Scientist: An arginine stands out from a helix on this target, with other arginines close by. The protein is an integration host factor-like helix-two turn-helix domain-containing protein from Actinomycetes bacterium, and the binder is a nanobody.

The target sequence: MSPALLTELRHEIASLCRQIASGQRSFVSLISLSESSRTAAESYVYVVKALEAEPRIGKVRARRIMTDIGIAERCNIGSLTAHQVEQLKAALHS

The starting nanobody: QVQLVESGGGLVQSGDSLRLSCTASGRISDIGLLGWYRQAPGKRRELVADIESSGITYYADSVKGRFTISRDNTKDTVYLQMNSLKPEDTAVYYCNAFDARSREDYWGKGTQVTVSS

Backbone model:
């Protein structure tokens, strides 16, 4: 991957996390996308980074949720199984 | 690295109160999340309540308004005050300490709570 493409990907991931933090987007909407509907940034962002960006979750709760489900720290959104997506949705809908 | 010892369980009647205590062998002030889980026979272990080092608490819907979690960092102890107990609260209650940075869990051996009708 070229340096310019890597820089653009990092910018897009940062923008995605800011959208979640501001409430413009939700983590649940992100994990609900089909594989064919995701951008590269939406596929490669780490679950922990997207989840901790949610205003009512944060760093501690995000890692608690991921640990209970068994999601690794470096797991990206595109690598989630359907079962893990449902477990995440259940944890976030209380 | 952290050992947790629960106490305060027992047999009580419906409507009674009970307070569980969990004492840590290490300093709990450095622990990001402390909590209580429970497991009834034939069921999965479930979160009952937890408390962040910041003081932010969470309660399962089934216990909201009846149970209160608190921590005393000077005694390295976390408490669960359980009021208006119901038979469905019958379970083994486990203390948990979670270090969010390392994602390491520490568990107590559990204390039995039995609520008769």
């Amino acid at each position: 991957m070229s340096p310019a493409l890597l820089t653009e990907l990092r910018h897009e991931i940062a923008s995605l996390c800011r959208q979640i933090a501001s409430g413009q987007r939700s983590f649940v909407s992100l994990i609900s996308l089909s594989e064919s509907s995701r951008t590269a940034a939406e596929s490669y962002v780490y679950v922990v980074k997207a989840l901790e960006a949610e205003p009512r979750i944060g760093k501690v709760r995000a890692r608690r949720i991921m640990t209970d489900i068994g999601i690794a720290e470096r797991c990206n959104i595109g690598s989630l199984t359907a079962h893990q997506v449902e477990q995440l949705k259940a944890a976030l809908h209380s | 690295q952290v050992q947790l010892v629960e106490s305060g369980g027992g047999l009580v009647q419906s409507g009674d109160s009970l307070r569980l205590s969990c004492t840590a062998s290490g300093r709990i002030s450095d622990i990001g999340l402390l909590g209580w889980y429970r497991q009834a026979p034939g069921k999965r272990r479930e979160l009952v309540a937890d408390i962040e080092s910041s003081g932010i608490t969470y309660y399962a819907d089934s216990v909201k308004g009846r149970f209160t979690i608190s921590r005393d960092n000077t005694k390295d102890t976390v408490y669960l005050q359980m009021n208006s107990l119901k038979p469905e609260d019958t379970a083994v209650y486990y203390c948990n300490a979670f270090d969010a940075r390392s994602r390491e869990d520490y568990w107590g051996k559990g204390t039995q709570v039995t609520v008769s009708s």

How do they meet?

Colleague: Every structure and binding outcome here is a computational prediction, and none comes from an assay. Numbering runs sequentially along each chain, without an antibody scheme. That arginine is the target's R64. The binder's L33 and F98 lie against it, Y37 and N96 hydrogen-bond to it, and D105 forms a salt bridge with it. The binder's D50 and E52 pair with target R61, its A100 touches target V60 and R63, and its R103 reaches target E73.

Scientist: The first trial is N96Y. Is its predicted effect on affinity positive, negative, or null?

Colleague: Negative, by a large margin. The binder's N96, in CDR3, hydrogen-bonds to target R64, whereas the tyrosine variant has no reliable placement on the target. A bulky ring may not fit where the small amide sits. N96 stays.

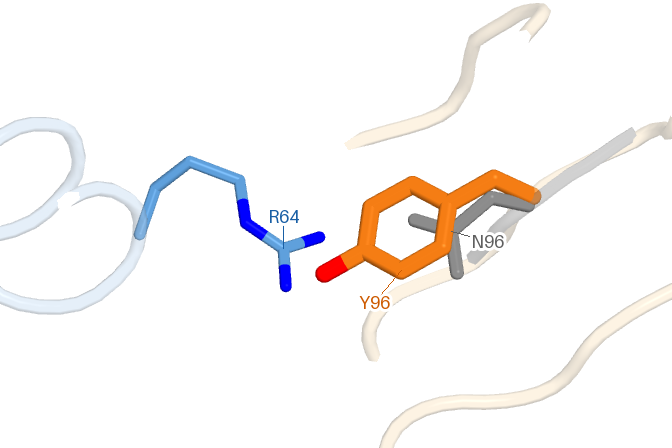
N96Y laid onto the earlier design's pose, with the old side chain in gray, the new one in orange and target R64 in blue. Each close-up shows one of several predicted models, with close polar atoms joined by dashes; a bond that most other predictions lack is treated as absent in the text.

Scientist: Weaker or stronger in the prediction: the binder with R103V?

Colleague: Much weaker. In CDR3, R103 lies along the target's R63, M66 and T67, hydrogen-bonds to T67 and the I71 backbone, and pairs with E73. Valine has neither that reach nor that charge, which probably explains why no dependable pose emerges. The mutation is dropped.

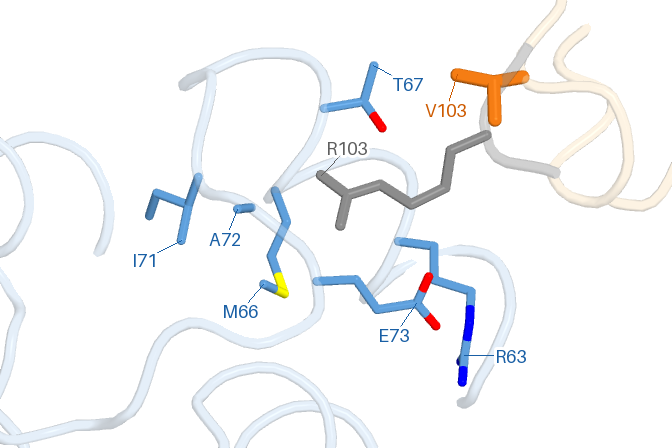
R103V with target R63, M66, T67, I71, A72 and E73.

Scientist: If Y58K/F98Y were adopted, would it be worth keeping for binding purposes?

Colleague: No, predicted binding declines. Beforehand, Y58 in CDR2 only grazes target R61, while F98 in CDR3 rests on target R63, R64 and T67. Afterward, the pose is uncertain. Lysine might repel R61, or the added hydroxyl might crowd the helix, but this trial cannot separate the two.

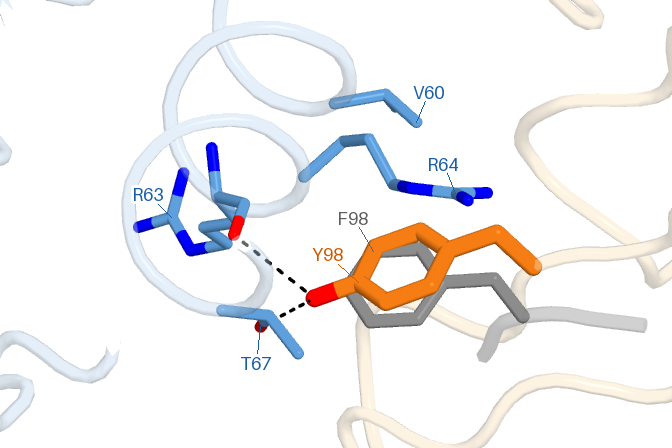
F98Y with target V60, R63, R64 and T67.

Scientist: Suppose someone swaps in E52Y. Is that an upgrade for binding?

Colleague: No, a large predicted downgrade. E52, in CDR2, touches target V60 and forms a salt bridge with R61. The variant cannot be placed with confidence. Trading a carboxylate for a large neutral ring presumably costs a useful charge pairing, and the glutamate stays.

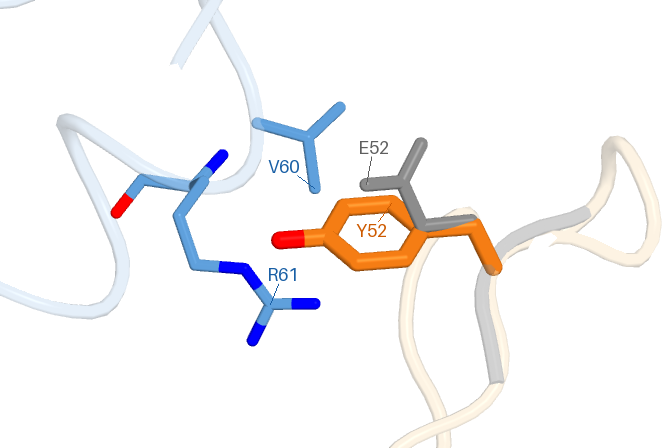
E52Y laid onto the earlier design's pose, with target V60 and R61.

Scientist: Is the effect of F98L on affinity positive, negative, or null?

Colleague: Strongly negative, as computed. The binder's F98 covers target R63, R64 and T67, and with leucine no convincing arrangement appears. Both side chains are hydrophobic, so shape may be the issue: a flat ring can lie against arginines in a way a branched chain cannot.

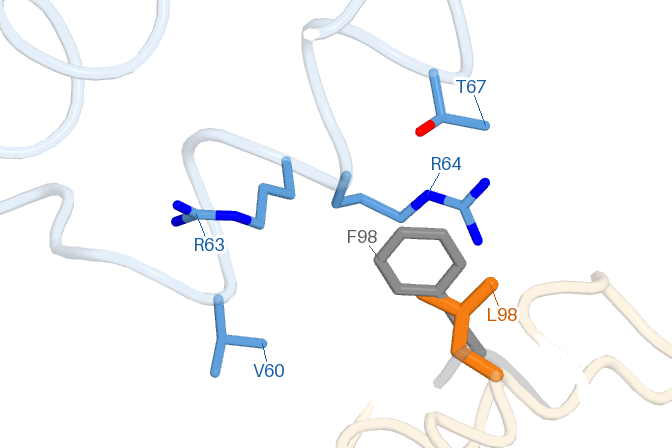
F98L laid onto the earlier design's pose, with target V60, R63, R64 and T67.

Scientist: Weaker or stronger: the binder with R103Y/D105S?

Colleague: Predicted to be far weaker. These CDR3 mutations remove the charges that link binder R103 to target E73 and binder D105 to target R64. The new contacts are too uncertain to describe, and either loss could contribute.

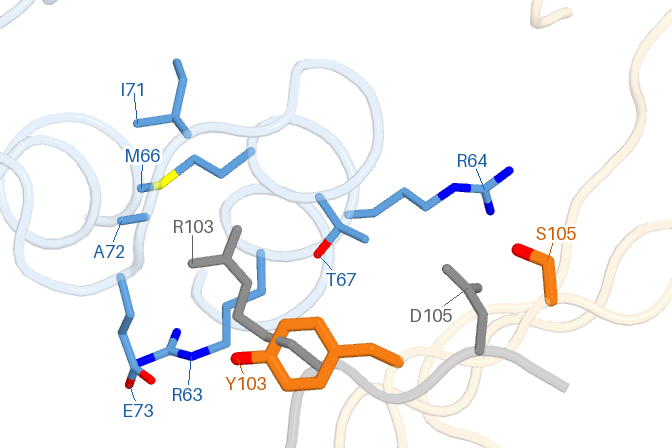
R103Y/D105S with target R63, R64, M66, T67, I71, A72 and E73.

Scientist: Would R103P/D105N be worth keeping for binding?

Colleague: No, modelled binding falls sharply, with no trustworthy pose. Neither new residue can form the old salt bridges to target E73 and R64. Asparagine keeps roughly the shape of aspartate, while proline may also distort the loop, but their separate effects are unknown. The starting nanobody remains the best design so far.

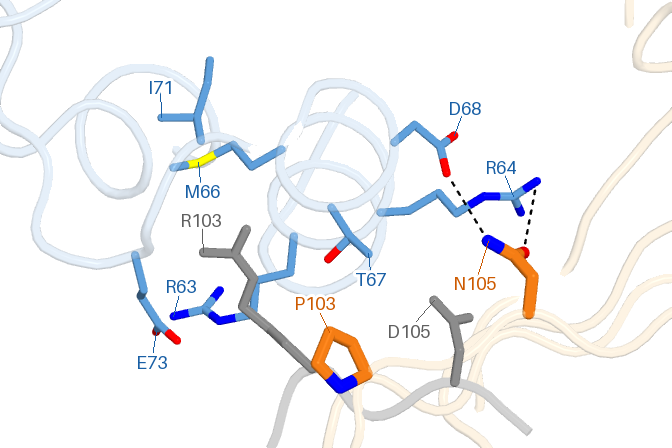
R103P/D105N with target R63, R64, M66, T67, D68, I71 and E73.

Scientist: Suppose someone swaps in I28L. Is that an upgrade?

Colleague: Yes, a predicted upgrade, and it becomes the best design so far. Neither isoleucine nor leucine at this CDR1 position makes lasting contact with the target, so the contacts do not explain the gain.

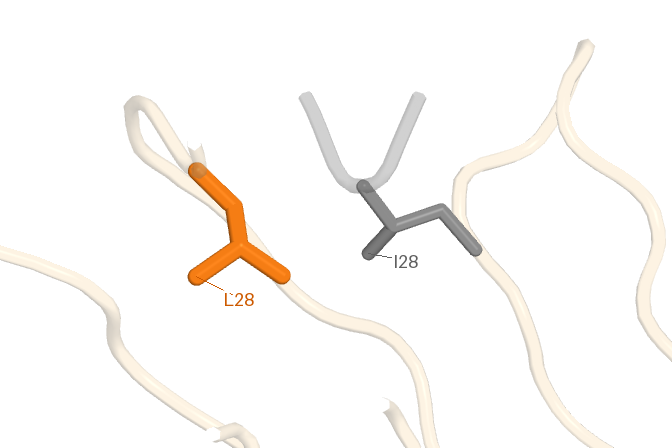
I28L with the old binder laid onto the new pose and no target residue near enough to draw.

Scientist: With L28 in place, is the effect of A100L positive, negative, or null?

Colleague: Negative, with a large drop in expected affinity. In this design A100, in CDR3, sits against target V60, and leucine leaves the binder's position unresolved. The likely reading is that the loop comes too close to the helix for a bigger side chain. Alanine stays.

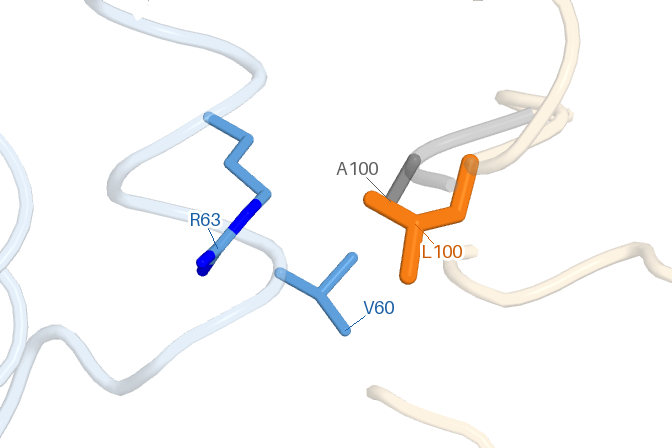
A100L with target V60 and R63.

Scientist: Weaker or stronger: the binder with R103N?

Colleague: Much weaker, by prediction. Here the binder's R103 hydrogen-bonds to target T67 and the backbone of M66 and I71, alongside its packing and its salt bridge to E73. Asparagine yields no credible pose. It can donate hydrogen bonds, but it is short and neutral, so polarity alone seems insufficient.

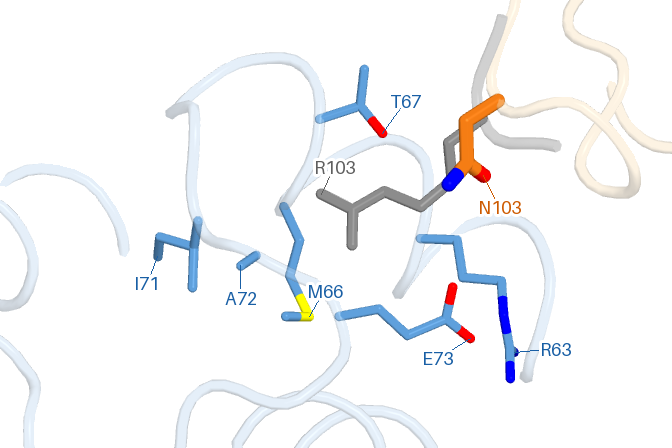
R103N with target R63, M66, T67, I71, A72 and E73.

Scientist: If R103L were adopted, would it be worth keeping?

Colleague: No, computed binding declines steeply, and the variant's placement is doubtful. Leucine could in principle mimic the arginine's hydrocarbon stem against target R63, M66 and T67, but it offers nothing to the polar partners. Hydrophobic packing apparently cannot stand in for them.

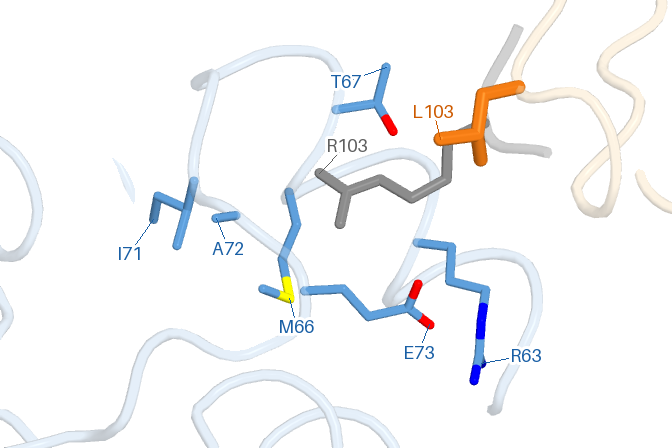
R103L with target R63, M66, T67, I71, A72 and E73.

Scientist: Suppose Y58N goes in. Is that an upgrade for binding?

Colleague: Yes, a modelled upgrade. The binder's Y58 rests against target R61 in this design, and asparagine does too, while the hydrogen bond from binder N96 to target R64 disappears. A compact polar amide may suit the charged R61, though the contacts alone do not explain the gain. The best design so far now carries I28L/Y58N.

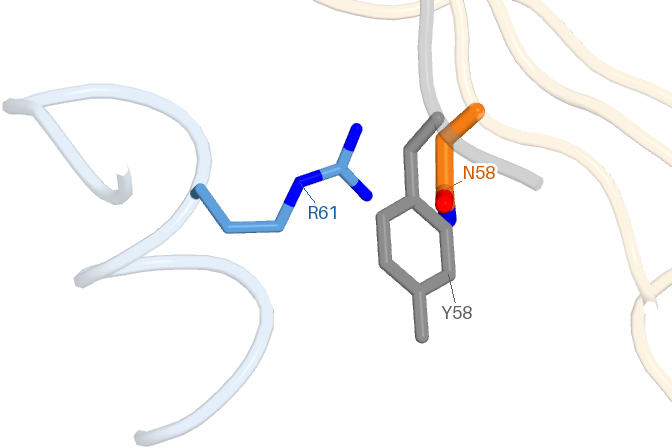
Y58N with target R61.

Scientist: Is the effect of I31F/A100S on affinity positive, negative, or null?

Colleague: Negative in the prediction. Position 31, in CDR1, has no persistent target contact before or after, and serine at 100 touches target V60 and R63 as alanine does. Binder N96 regains its hydrogen bond to target R64, but binder E52 stops packing against target V60. That loss may matter, though neither mutation can be singled out. The pair is set aside.

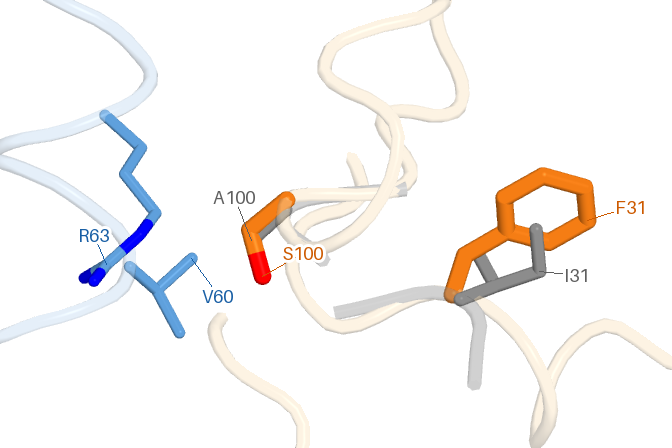
I31F/A100S with target V60 and R63.

Scientist: Weaker or stronger: the binder with N58F?

Colleague: Far weaker, as modelled. The binder's N58 lies against target R61, which phenylalanine only brushes. Binder R103 also shifts its packing from target R63 to T67. Asparagine and tyrosine both have a polar group that phenylalanine lacks, so a purely hydrophobic ring may be a poor neighbour for R61. N58 stays.

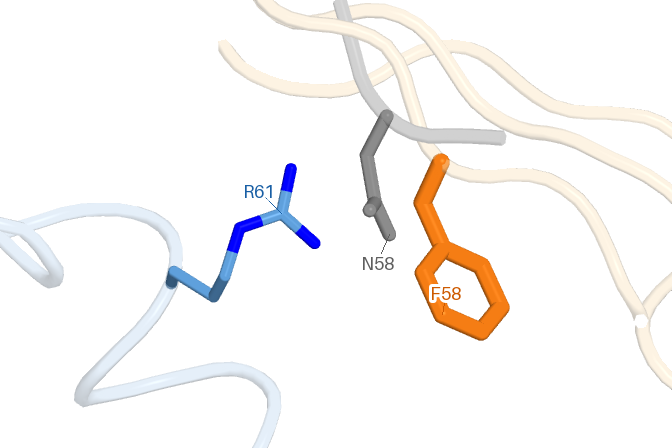
N58F with target R61.

Scientist: Would R103L be worth keeping on this background?

Colleague: No, predicted binding declines greatly. Leucine still touches target R63, but the arginine's packing against M66, its hydrogen bonds to M66, T67 and I71, and its salt bridge to E73 all go. Binder N96 recovers its bond to target R64, apparently without making up the difference. This suggests that the arginine's charged tip supplies much of its value.

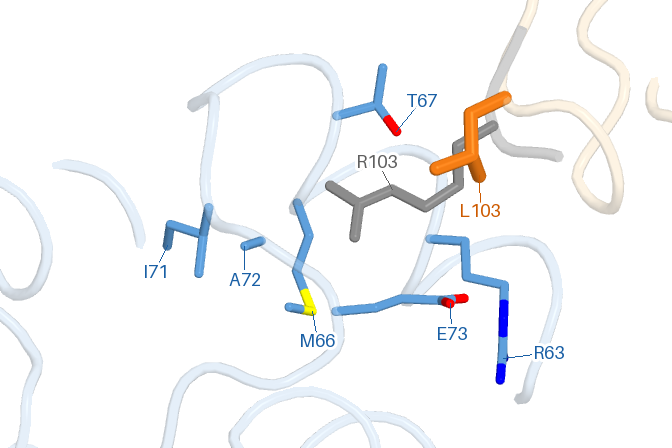
R103L with target R63, M66, T67, I71, A72 and E73.

Scientist: Suppose someone swaps in A100S/S102R. Is that an upgrade?

Colleague: Yes, an upgrade in computed binding. Serine keeps alanine's contacts with target V60 and R63, and position 102, also in CDR3, has no stable target contact as either residue. Elsewhere, binder E52 regains its salt bridge to target R61, which the preceding design lacks. That may account for the gain, but neither mutation is tried alone. Both join the best design so far.

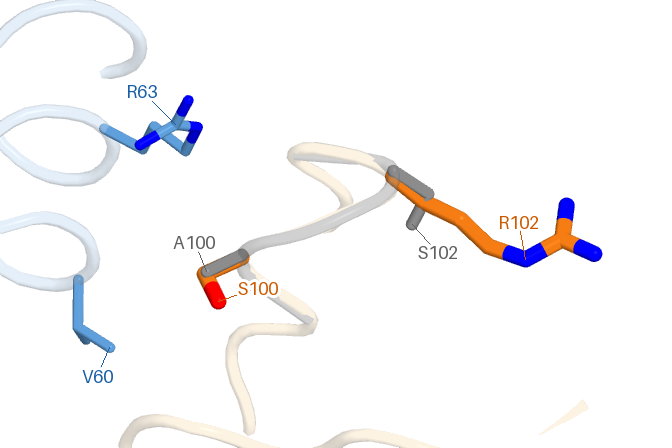
A100S/S102R with target V60 and R63.

Scientist: On that design, is the effect of F98L positive, negative, or null?

Colleague: Negative, and the predicted loss is large. The binder's F98 still lies across target R63, R64 and T67, and leucine again gives no reliable pose. The intervening mutations do not seem to relieve the need for the ring, so F98 stays.

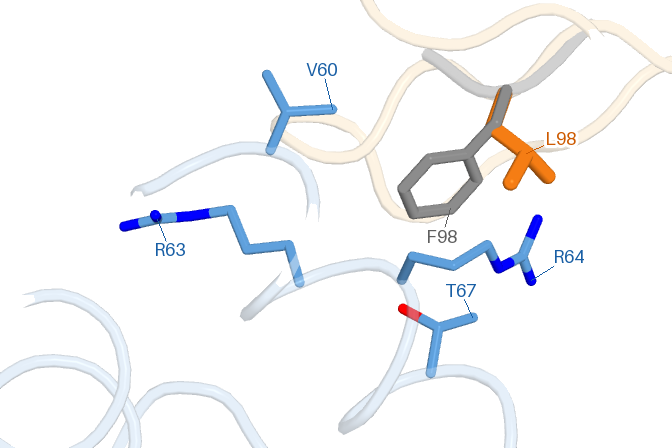
F98L laid onto the earlier design's pose, with target V60, R63, R64 and T67.

Scientist: Which design is best overall?

Colleague: The one with I28L/Y58N/A100S/S102R. It is predicted to bind far better than the start, and its interface is modelled with confidence.

Its sequence: QVQLVESGGGLVQSGDSLRLSCTASGRLSDIGLLGWYRQAPGKRRELVADIESSGITNYADSVKGRFTISRDNTKDTVYLQMNSLKPEDTAVYYCNAFDSRRREDYWGKGTQVTVSS

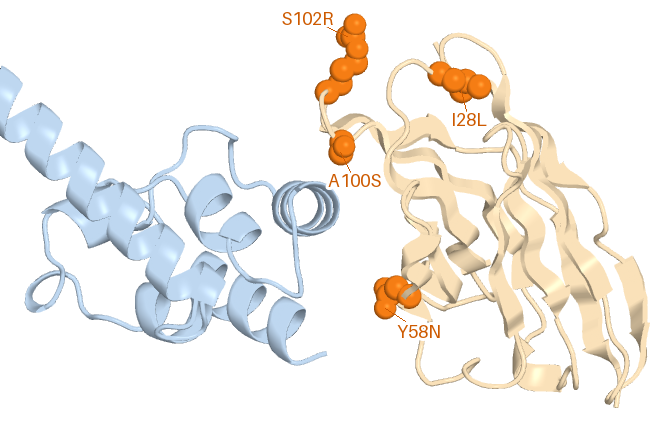
The whole final complex, with the target in pale blue, the binder in pale orange and the side chains that differ from the start as orange spheres.

Scientist: What does this target want from a binder?

Colleague: The predictions favor acidic side chains facing its arginine-rich helix: binder D50 and E52 at target R61, and binder D105 at target R64. Binder L33 adds hydrophobic packing against target V60 and R64. Support for L33 and D50 comes only from contacts, and D105 is never changed alone.

The clearest preferences are in CDR3. Position 98 favors phenylalanine's flat ring against the helix, and position 103 favors arginine, which is long enough to hydrogen-bond to the target's backbone and pair with its E73. Binder position 100 suits something small, such as alanine or serine, and position 58 does best with a compact, neutral, polar residue.

The predictions argue against bulky replacements at binder positions 96 and 100, phenylalanine at 58, leucine at 98, and giving up the charge at 52 or 103.